# Editing a nanobody against POP5

The target was ribonuclease P/MRP protein subunit POP5 from Asterozoa.

Target sequence: MVRIKNRYFLCELVFEDAVRRALMVGVQHLYSAVKDAVKEVHGDYGAAALAWGLNVKYLNPHTGVMLIRVRRQNQKILSTTLPFIKSVAGYPVTVRTLHISGTIRCCQKFLIKYNRRQLVVLLKQCKTKEERQQVKDSIRRCTLKPEEQEFGDGASSEDIATQS

Starting nanobody, numbered sequentially along the chain: QVQLQESGGGLVQPGGSLRLSCAASGSIVGYLDVGWYRQAPGKQREPVAISRIGLPPLYAEPVKGRFTISRDNAQNKVYLQMNSLKPEDTAVYYCWLDDFFRDYESWGQGTQVTVSS

Predicted complex (target, then binder):
Amino acid sequence: MVRIKNRYFLCELVFEDAVRRALMVGVQHLYSAVKDAVKEVHGDYGAAALAWGLNVKYLNPHTGVMLIRVRRQNQKILSTTLPFIKSVAGYPVTVRTLHISGTIRCCQKFLIKYNRRQLVVLLKQCKTKEERQQVKDSIRRCTLKPEEQEFGDGASSEDIATQS
Amino acid sequence: QVQLQESGGGLVQPGGSLRLSCAASGSIVGYLDVGWYRQAPGKQREPVAISRIGLPPLYAEPVKGRFTISRDNAQNKVYLQMNSLKPEDTAVYYCWLDDFFRDYESWGQGTQVTVSS
Repeated sequence: MVRIKNRYFLCELVFEDAVRRALMVGVQHLYSAVKDAVKEVHGDYGAAALAWGLNVKYLNPHTGVMLIRVRRQNQKILSTTLPFIKSVAGYPVTVRTLHISGTIRCCQKFLIKYNRRQLVVLLKQCKTKEERQQVKDSIRRCTLKPEEQEFGDGASSEDIATQS
Repeated sequence: QVQLQESGGGLVQPGGSLRLSCAASGSIVGYLDVGWYRQAPGKQREPVAISRIGLPPLYAEPVKGRFTISRDNAQNKVYLQMNSLKPEDTAVYYCWLDDFFRDYESWGQGTQVTVSS
């Protein structure tokens, strides 16, 4: 039996505003939104329970894909909280949980299947060859390869700037 | 795999100070969170202070205002400045590292801190 300490929530941020809003949002804003929502839904007890294990990474600001990590015992606190997140950095948002897993590798496997399915759906909606190529390129860029995941173009400087 | 080695523990009187140091065998910049845990006899290992990428440090309630975590990224070291020490702070202190994307953590061997008169 593998001892699984963590749960990873693969999530999609869907902003009501233009895609540019997602590029203005950094990991600090994502963490704050999750923490505030936990306090709203589960009080100070729930917020304290997640404080040590809660971590957030913004995988691709262009598609809104992110990971949230919590300790295994706190999975339900996070899963019941996510639907109540209504804004990030002041921008209206919907948080969709795509997959929950004990490992990043399982999240990567899911994301590959998800991207393939999304590619099929989005290609059926395309009317021109140019639209089809744009969809293919966008989905190809949405991947979980930690060594190659350099934080997308928009949000990565915020993640790096807080490191010494 | 990054290896961690603590130093700076010892015996100190209540009200005294100690500075713990943790040397890492590799770079601690980038996507690594680092910190300190402690374990008192008969108790579970508990977090004390964590320095997180992109976020403010976290401190356990009993140590807020008395302990300060810091990094020296050029030397790949993590420090815990412990002031106003109390007998309740007596424990083995462990340096800790967390690599989010590689889904692993690393621990030092621990250093004993004893606060008694």

All structures and binding effects here, however plausible, were computed rather than measured.

## CDR3 and the target's Y8

Step 1. D103->L, applied to the starting nanobody, yielded a far looser predicted binder. This CDR3 aspartate had rested against the target's Y8 and hydrogen-bonded to it, and with leucine the nanobody could not be placed reliably. Leucine is similar in size but has no polar group, so the lost hydrogen bond was a likely cause. The starting design remained the reference, the best design so far.

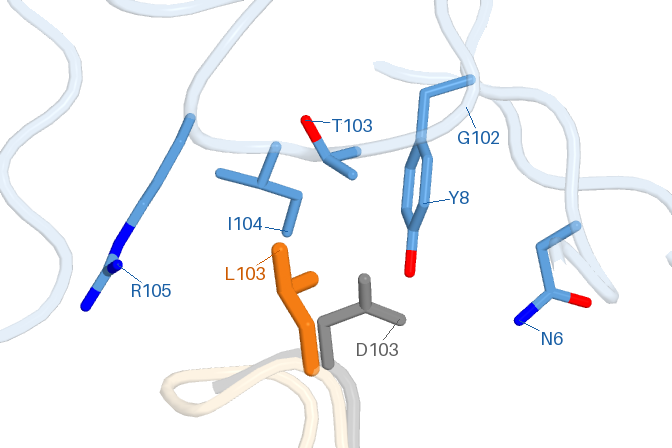
D103->L laid onto the earlier pose, with the old side chain gray, the new one orange and target residues, including Y8, T103 and I104, blue. Only one of the repeated predictions is pictured each time, with dashes for its possible hydrogen bonds; some don't hold up in repeat predictions, and the text doesn't count them.

Step 2. Once Y104->F was made in CDR3, the binder was predicted to grip the target more tightly than the reference did. Neither ring kept a steady contact with the target, so direct contacts did not explain the gain. Elsewhere, binder D33 gained a salt bridge to target K57, and binder F101 settled against target L144. Removing the hydroxyl may have changed how the loop sat. The edit was carried forward.

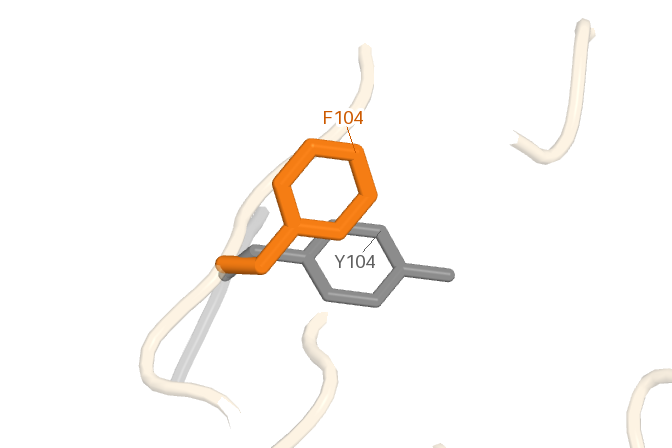
Y104->F in CDR3, with no target residue near enough to be drawn.

## CDR2 beside the target's Y31

Step 3. The edit was L55->F, and the predicted outcome for binding was a steep decline. The CDR2 leucine had lain against Q28 and Y31 on a target helix, whereas the phenylalanine variant found no dependable binding position. A larger, rigid ring probably fitted this helical surface less well than a compact branched chain. Leucine stayed.

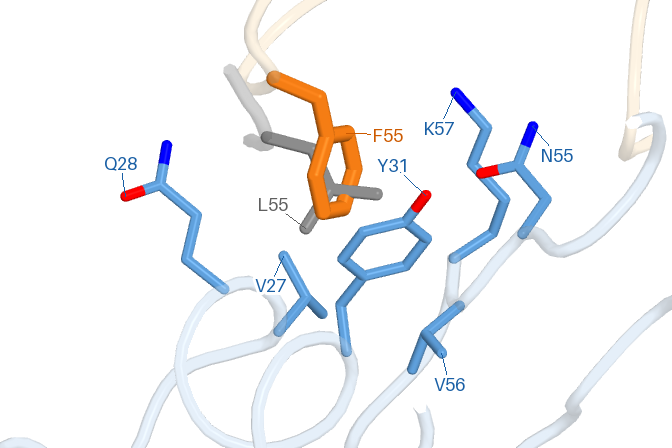
L55->F beside target V27, Q28 and Y31.

Step 4. R52->G, also in CDR2, yielded a much looser binder in the prediction. Arginine had both leaned on the target's Y31 and hydrogen-bonded to it, and with glycine no convincing complex emerged. Glycine removes the whole side chain and frees the backbone, so lost contacts and a floppier loop could both have contributed. The edit was dropped.

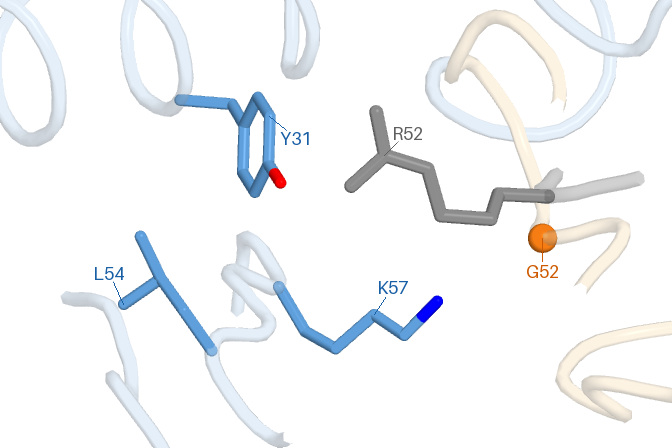
R52->G with target Y31, L54 and K57.

## CDR1 and CDR3 along the target's strands

Step 5. With F100->Y in place, the modelled grip was far looser than that of the reference. This CDR3 phenylalanine had nestled among target Y8, N55, K57, L67, R69 and I104, while its backbone hydrogen-bonded to Y8. The tyrosine variant had no reliable placement. The site was probably too snug for an added hydroxyl, or offered it no partner to replace water. Phenylalanine was retained.

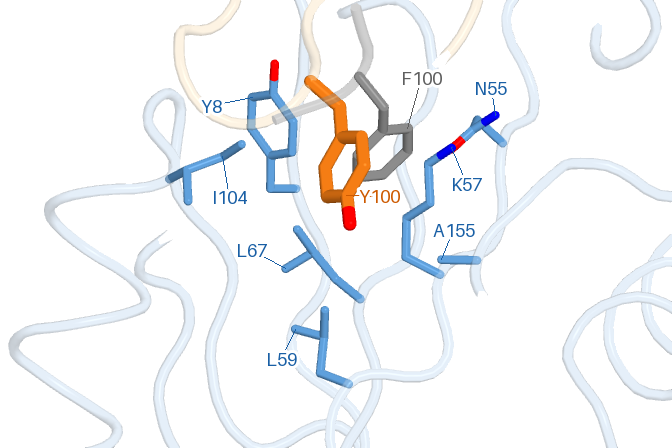
F100->Y among target Y8, N55, K57, L67 and I104.

Step 6. The binder received Y31->H + D98->F, and predicted binding declined sharply. In the reference, the binder's own Y31, in CDR1, lay against target K57 and P146, and D98, in CDR3, formed a salt bridge with target R69. The variant's position on the target was uncertain. Losing the charge pair was a plausible cause, but this step could not separate the edits. Neither was kept.

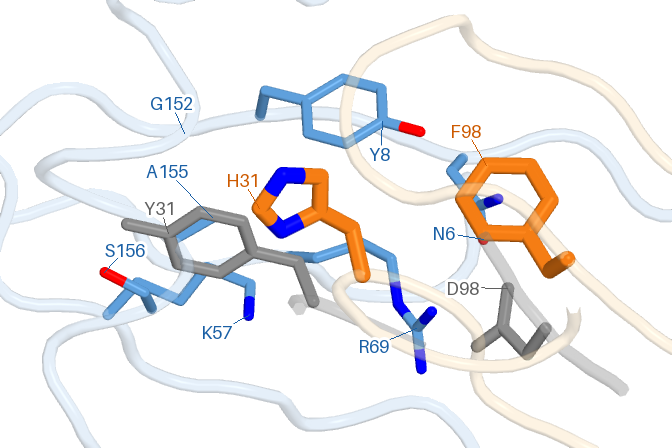
Y31->H + D98->F with target Y8, K57 and R69.

Step 7. D33->Y + D98->S yielded a binder expected to be far looser than the reference. D33, in CDR1, had made a hydrogen bond to target N55 and a salt bridge to K57, while D98 had paired with R69. No trustworthy arrangement was found for the variant. Removing both acids facing this basic patch may have been responsible, as may the bulk of tyrosine. Both aspartates stayed.

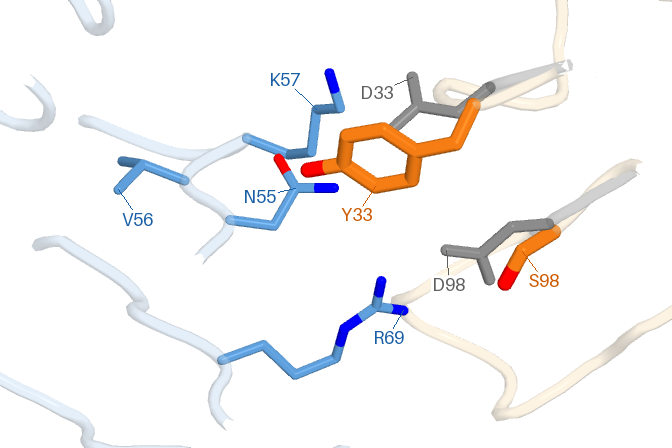
D33->Y + D98->S laid onto the earlier pose, with target N55, K57 and R69.

Step 8. Once Y31->F was made in CDR1, the binder was predicted to hold about as tightly as the reference. Tyrosine had rested on target K57 and P146, while phenylalanine only grazed K57. This suggested that neither the hydroxyl nor those contacts contributed much. The reference was unchanged.

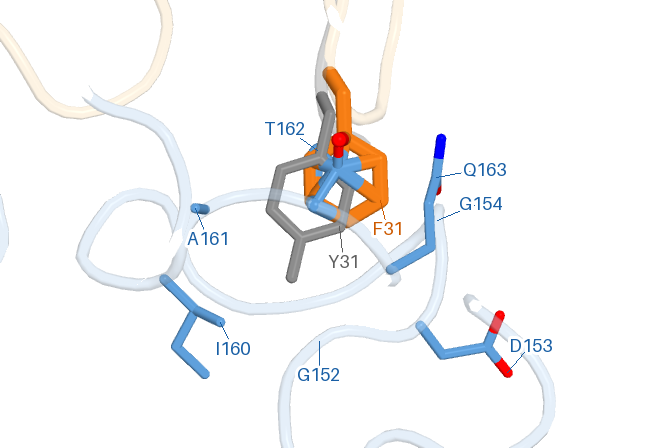
Binder Y31->F with target G152, D153, G154 and I160.

## Around the target's W52, N55 and R69

Step 9. The edit was L58->Q in CDR2, and the computed outcome was an improvement in binding. Leucine had lain against W52 in a target loop. Glutamine preserved that contact and added a hydrogen bond to the backbone of target A51, which probably helped, since its methylene groups can cover a ring while its amide reaches a polar partner.

The pose also shifted. Binder R52 left target Y31 and hydrogen-bonded to the backbone of target W52, and the backbone of binder I53 lost a hydrogen bond to target K57. The gain could therefore have reflected the whole rearrangement. This design became the reference.

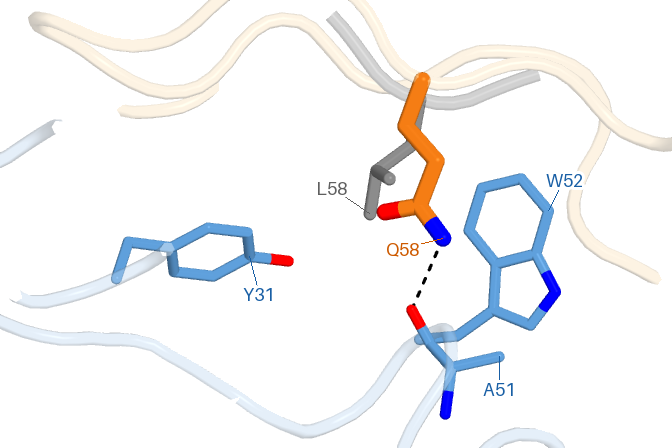
L58->Q beside target Y31, A51 and W52.

Step 10. D33->I, applied to the new reference, yielded a looser predicted binder. Isoleucine still touched target N55 but could form neither the hydrogen bond to it nor the salt bridge to K57. As the pose moved, binder R52 gained hydrogen bonds to target N55 and the L54 backbone, while binder L55 and F100 lost contact with target V27 and I104, respectively. Nonpolar contact seemed a poor substitute in this polar spot, and the edit was discarded.

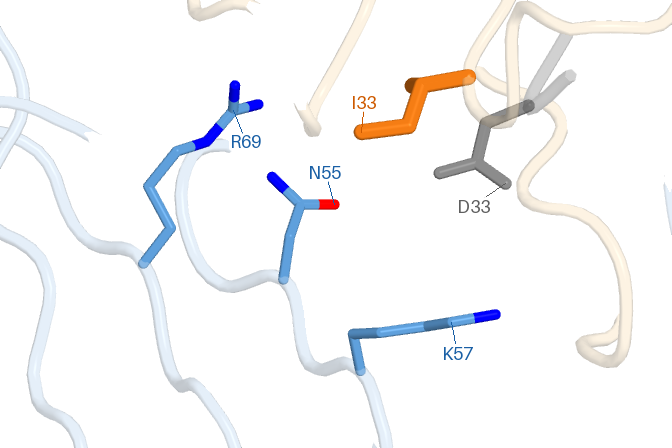
D33->I with target N55, K57 and R69.

Step 11. After D98->L, the binder was expected to grip more loosely than the reference. The salt bridge to target R69 disappeared, and the nanobody adopted a different pose, with leucine against target T63. The charge pair may thus have helped to set the binder's orientation. Aspartate was retained.

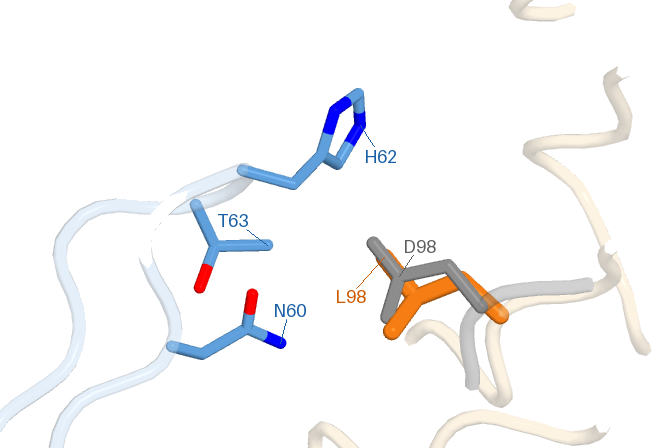
D98->L with the old binder laid onto the new pose, near target N60, H62 and T63.

Step 12. CDR2 received I50->N + I53->R, and predicted binding was essentially unchanged. Asparagine lay against target W52 as isoleucine had. Position 53 went from brushing target K57 to brushing both V27 and K57, and binder R52 gained a hydrogen bond to the backbone of target L54. Both positions appeared to tolerate polar residues, although opposing effects could have cancelled. The pair was not adopted.

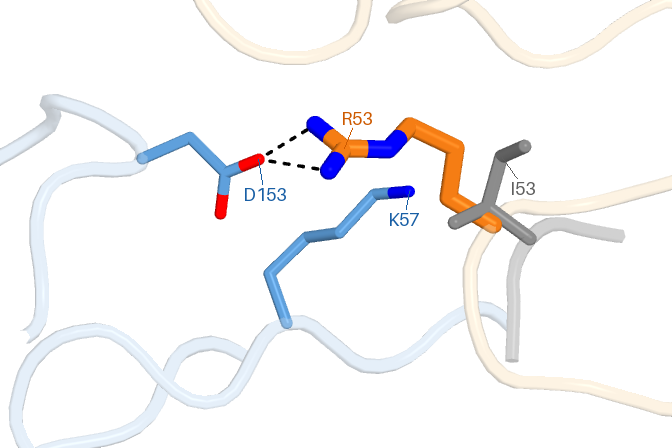
I53->R with target K57 and D153.

## The helices at the target's I104 and Q28, and nearby surfaces

Step 13. F101->W + D103->E, both in CDR3, yielded a tighter binder in the prediction. Tryptophan kept phenylalanine's contacts with target K57 and L59 and also reached I104 and E148. Glutamate kept aspartate's hydrogen bond and contact with target Y8, settled against T103 and I104, and hydrogen-bonded to the I104 backbone.

Each edit preserved the side chain's character while extending its reach, which apparently outweighed the loss of the salt bridge between binder D33 and target K57. Neither was tried alone, so the credit belonged to the pair. Both were carried forward.

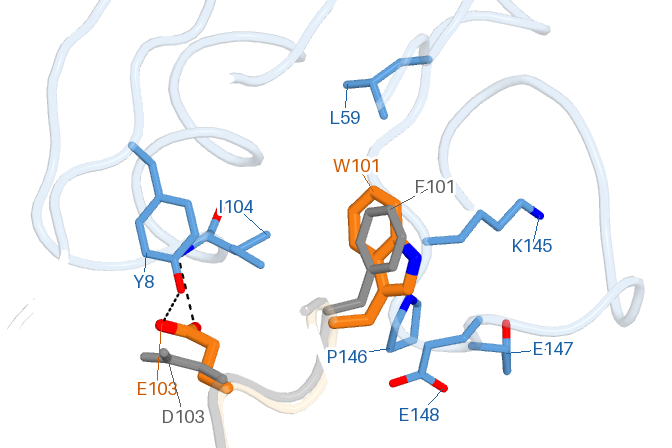
F101->W + D103->E with target Y8, L59, I104 and E148.

Step 14. Once L55->R was made in CDR2, the computed grip was looser than that of the reference. Leucine had covered target Q28 and Y31, but arginine held only Y31. The pose shifted, costing binder D33 its hydrogen bond to target N55 and binder E103 its close fit against target Y8. Like phenylalanine earlier, the long charged chain seemed to suit this helix less well than leucine, which stayed.

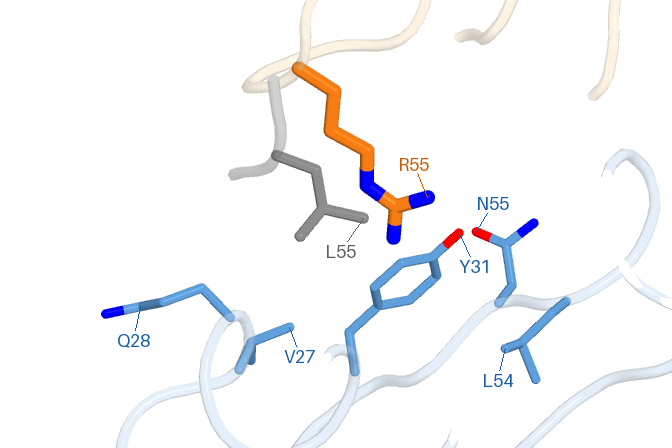
L55->R beside target V27, Q28 and Y31.

Step 15. The edit was P56->S in CDR2, with no appreciable change in predicted binding. Proline had rested on target Q28, and serine made no lasting contact. That contact and proline's rigidity both seemed dispensable, but the edit offered no clear gain and was not kept.

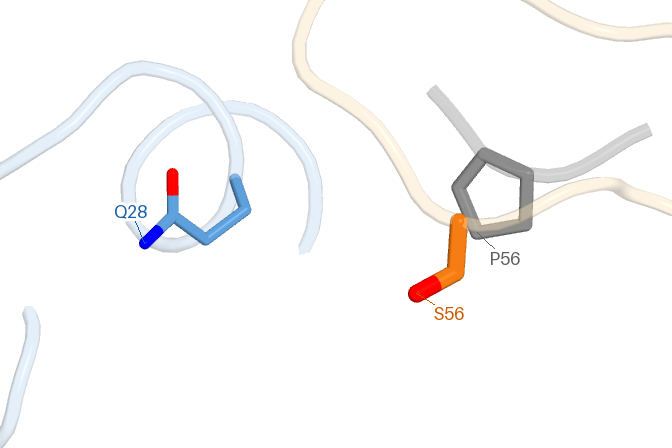
P56->S near target Q28.

Step 16. S106->G in CDR3 yielded a binder predicted to be roughly equivalent to the reference. Serine had only skimmed target M1, and glycine had no stable partner, as might be expected at the rim of an interface. Binder E105 gained a salt bridge to target R71 without an evident net benefit. The reference stood.

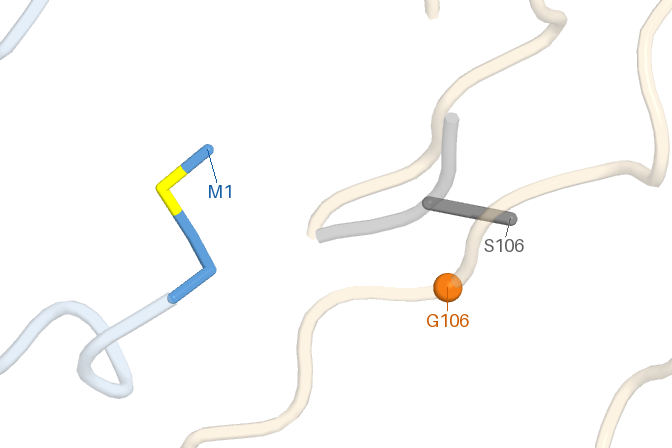
S106->G near target M1.

Step 17. With D98->F made on its own, the binder was predicted to grip far more loosely than the reference. Phenylalanine could not replace the salt bridge to target R69, and the complex could not be modelled with confidence. Every variant lacking this aspartate had fared worse, whether the replacement was small or bulky, which pointed to a need for its charge. The edit was dropped.

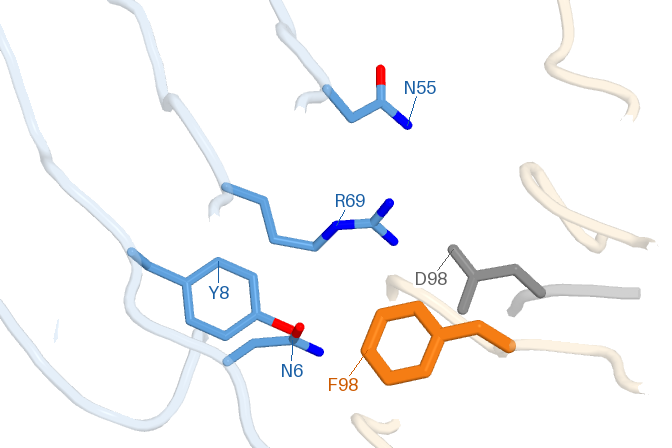
D98->F with target N6, Y8, N55 and R69.

Step 18. The binder received L55->R + P56->S, and the expected outcome for binding was a decline. Leucine had contacted target Q28 and Y31, and proline Q28. In the shifted pose, arginine only brushed Y31 and serine had no steady partner. Given the separate results in steps 14 and 15, arginine was the likelier cause. Neither edit was kept.

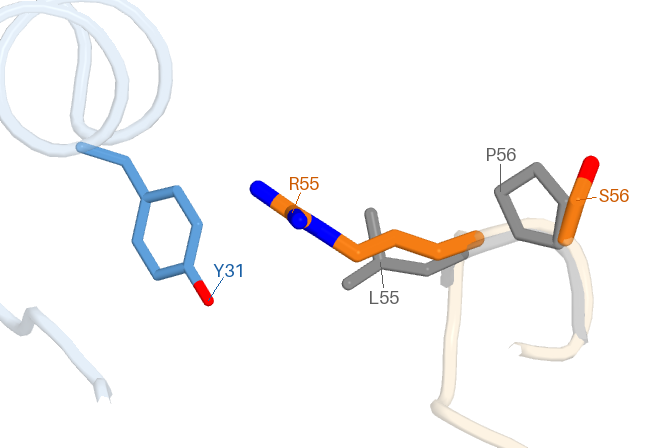
L55->R + P56->S with the old binder laid onto the new pose, near target Y31.

## The interface as a whole

The best design carried L58->Q + F101->W + D103->E + Y104->F. It was predicted to bind far better than the starting nanobody, and its interface was modelled with confidence.

Final sequence: QVQLQESGGGLVQPGGSLRLSCAASGSIVGYLDVGWYRQAPGKQREPVAISRIGLPPQYAEPVKGRFTISRDNAQNKVYLQMNSLKPEDTAVYYCWLDDFWREFESWGQGTQVTVSS

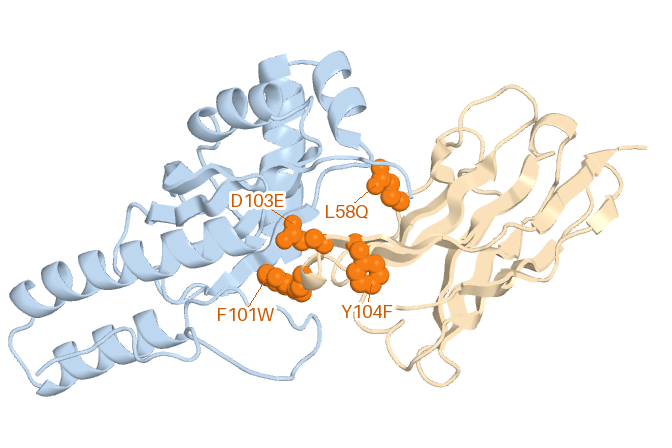
The whole final complex, with the target pale blue, the binder pale orange and side chains that differ from the start as orange spheres.

Against the target's strands, the predictions favored aromatic rings flanked by acids. Binder position 100 suited phenylalanine, enclosed by target Y8, L67, I104 and their neighbours. Binder D98 paired with target R69, and binder D33 hydrogen-bonded to target N55. Tryptophan at 101 and glutamate at 103 were favored as a pair, both reaching target I104. Phenylalanine was preferred to tyrosine at binder position 104, apparently for indirect reasons.

In CDR2, the predictions favored leucine at 55 against target Q28 and Y31, arginine at 52 bonding to target Y31 and the W52 backbone, and glutamine at 58 lying on target W52 while bonding to the A51 backbone. The edits tried at binder positions 50 and 53 together, at 56 and at 106 made little difference, as did Y31->F.

The changes to avoid, according to the predictions, were hydrophobic replacements for the binder's acids at 33, 98 and 103, a hydroxyl on the ring at 100, glycine at 52, and a larger aromatic or basic side chain at 55.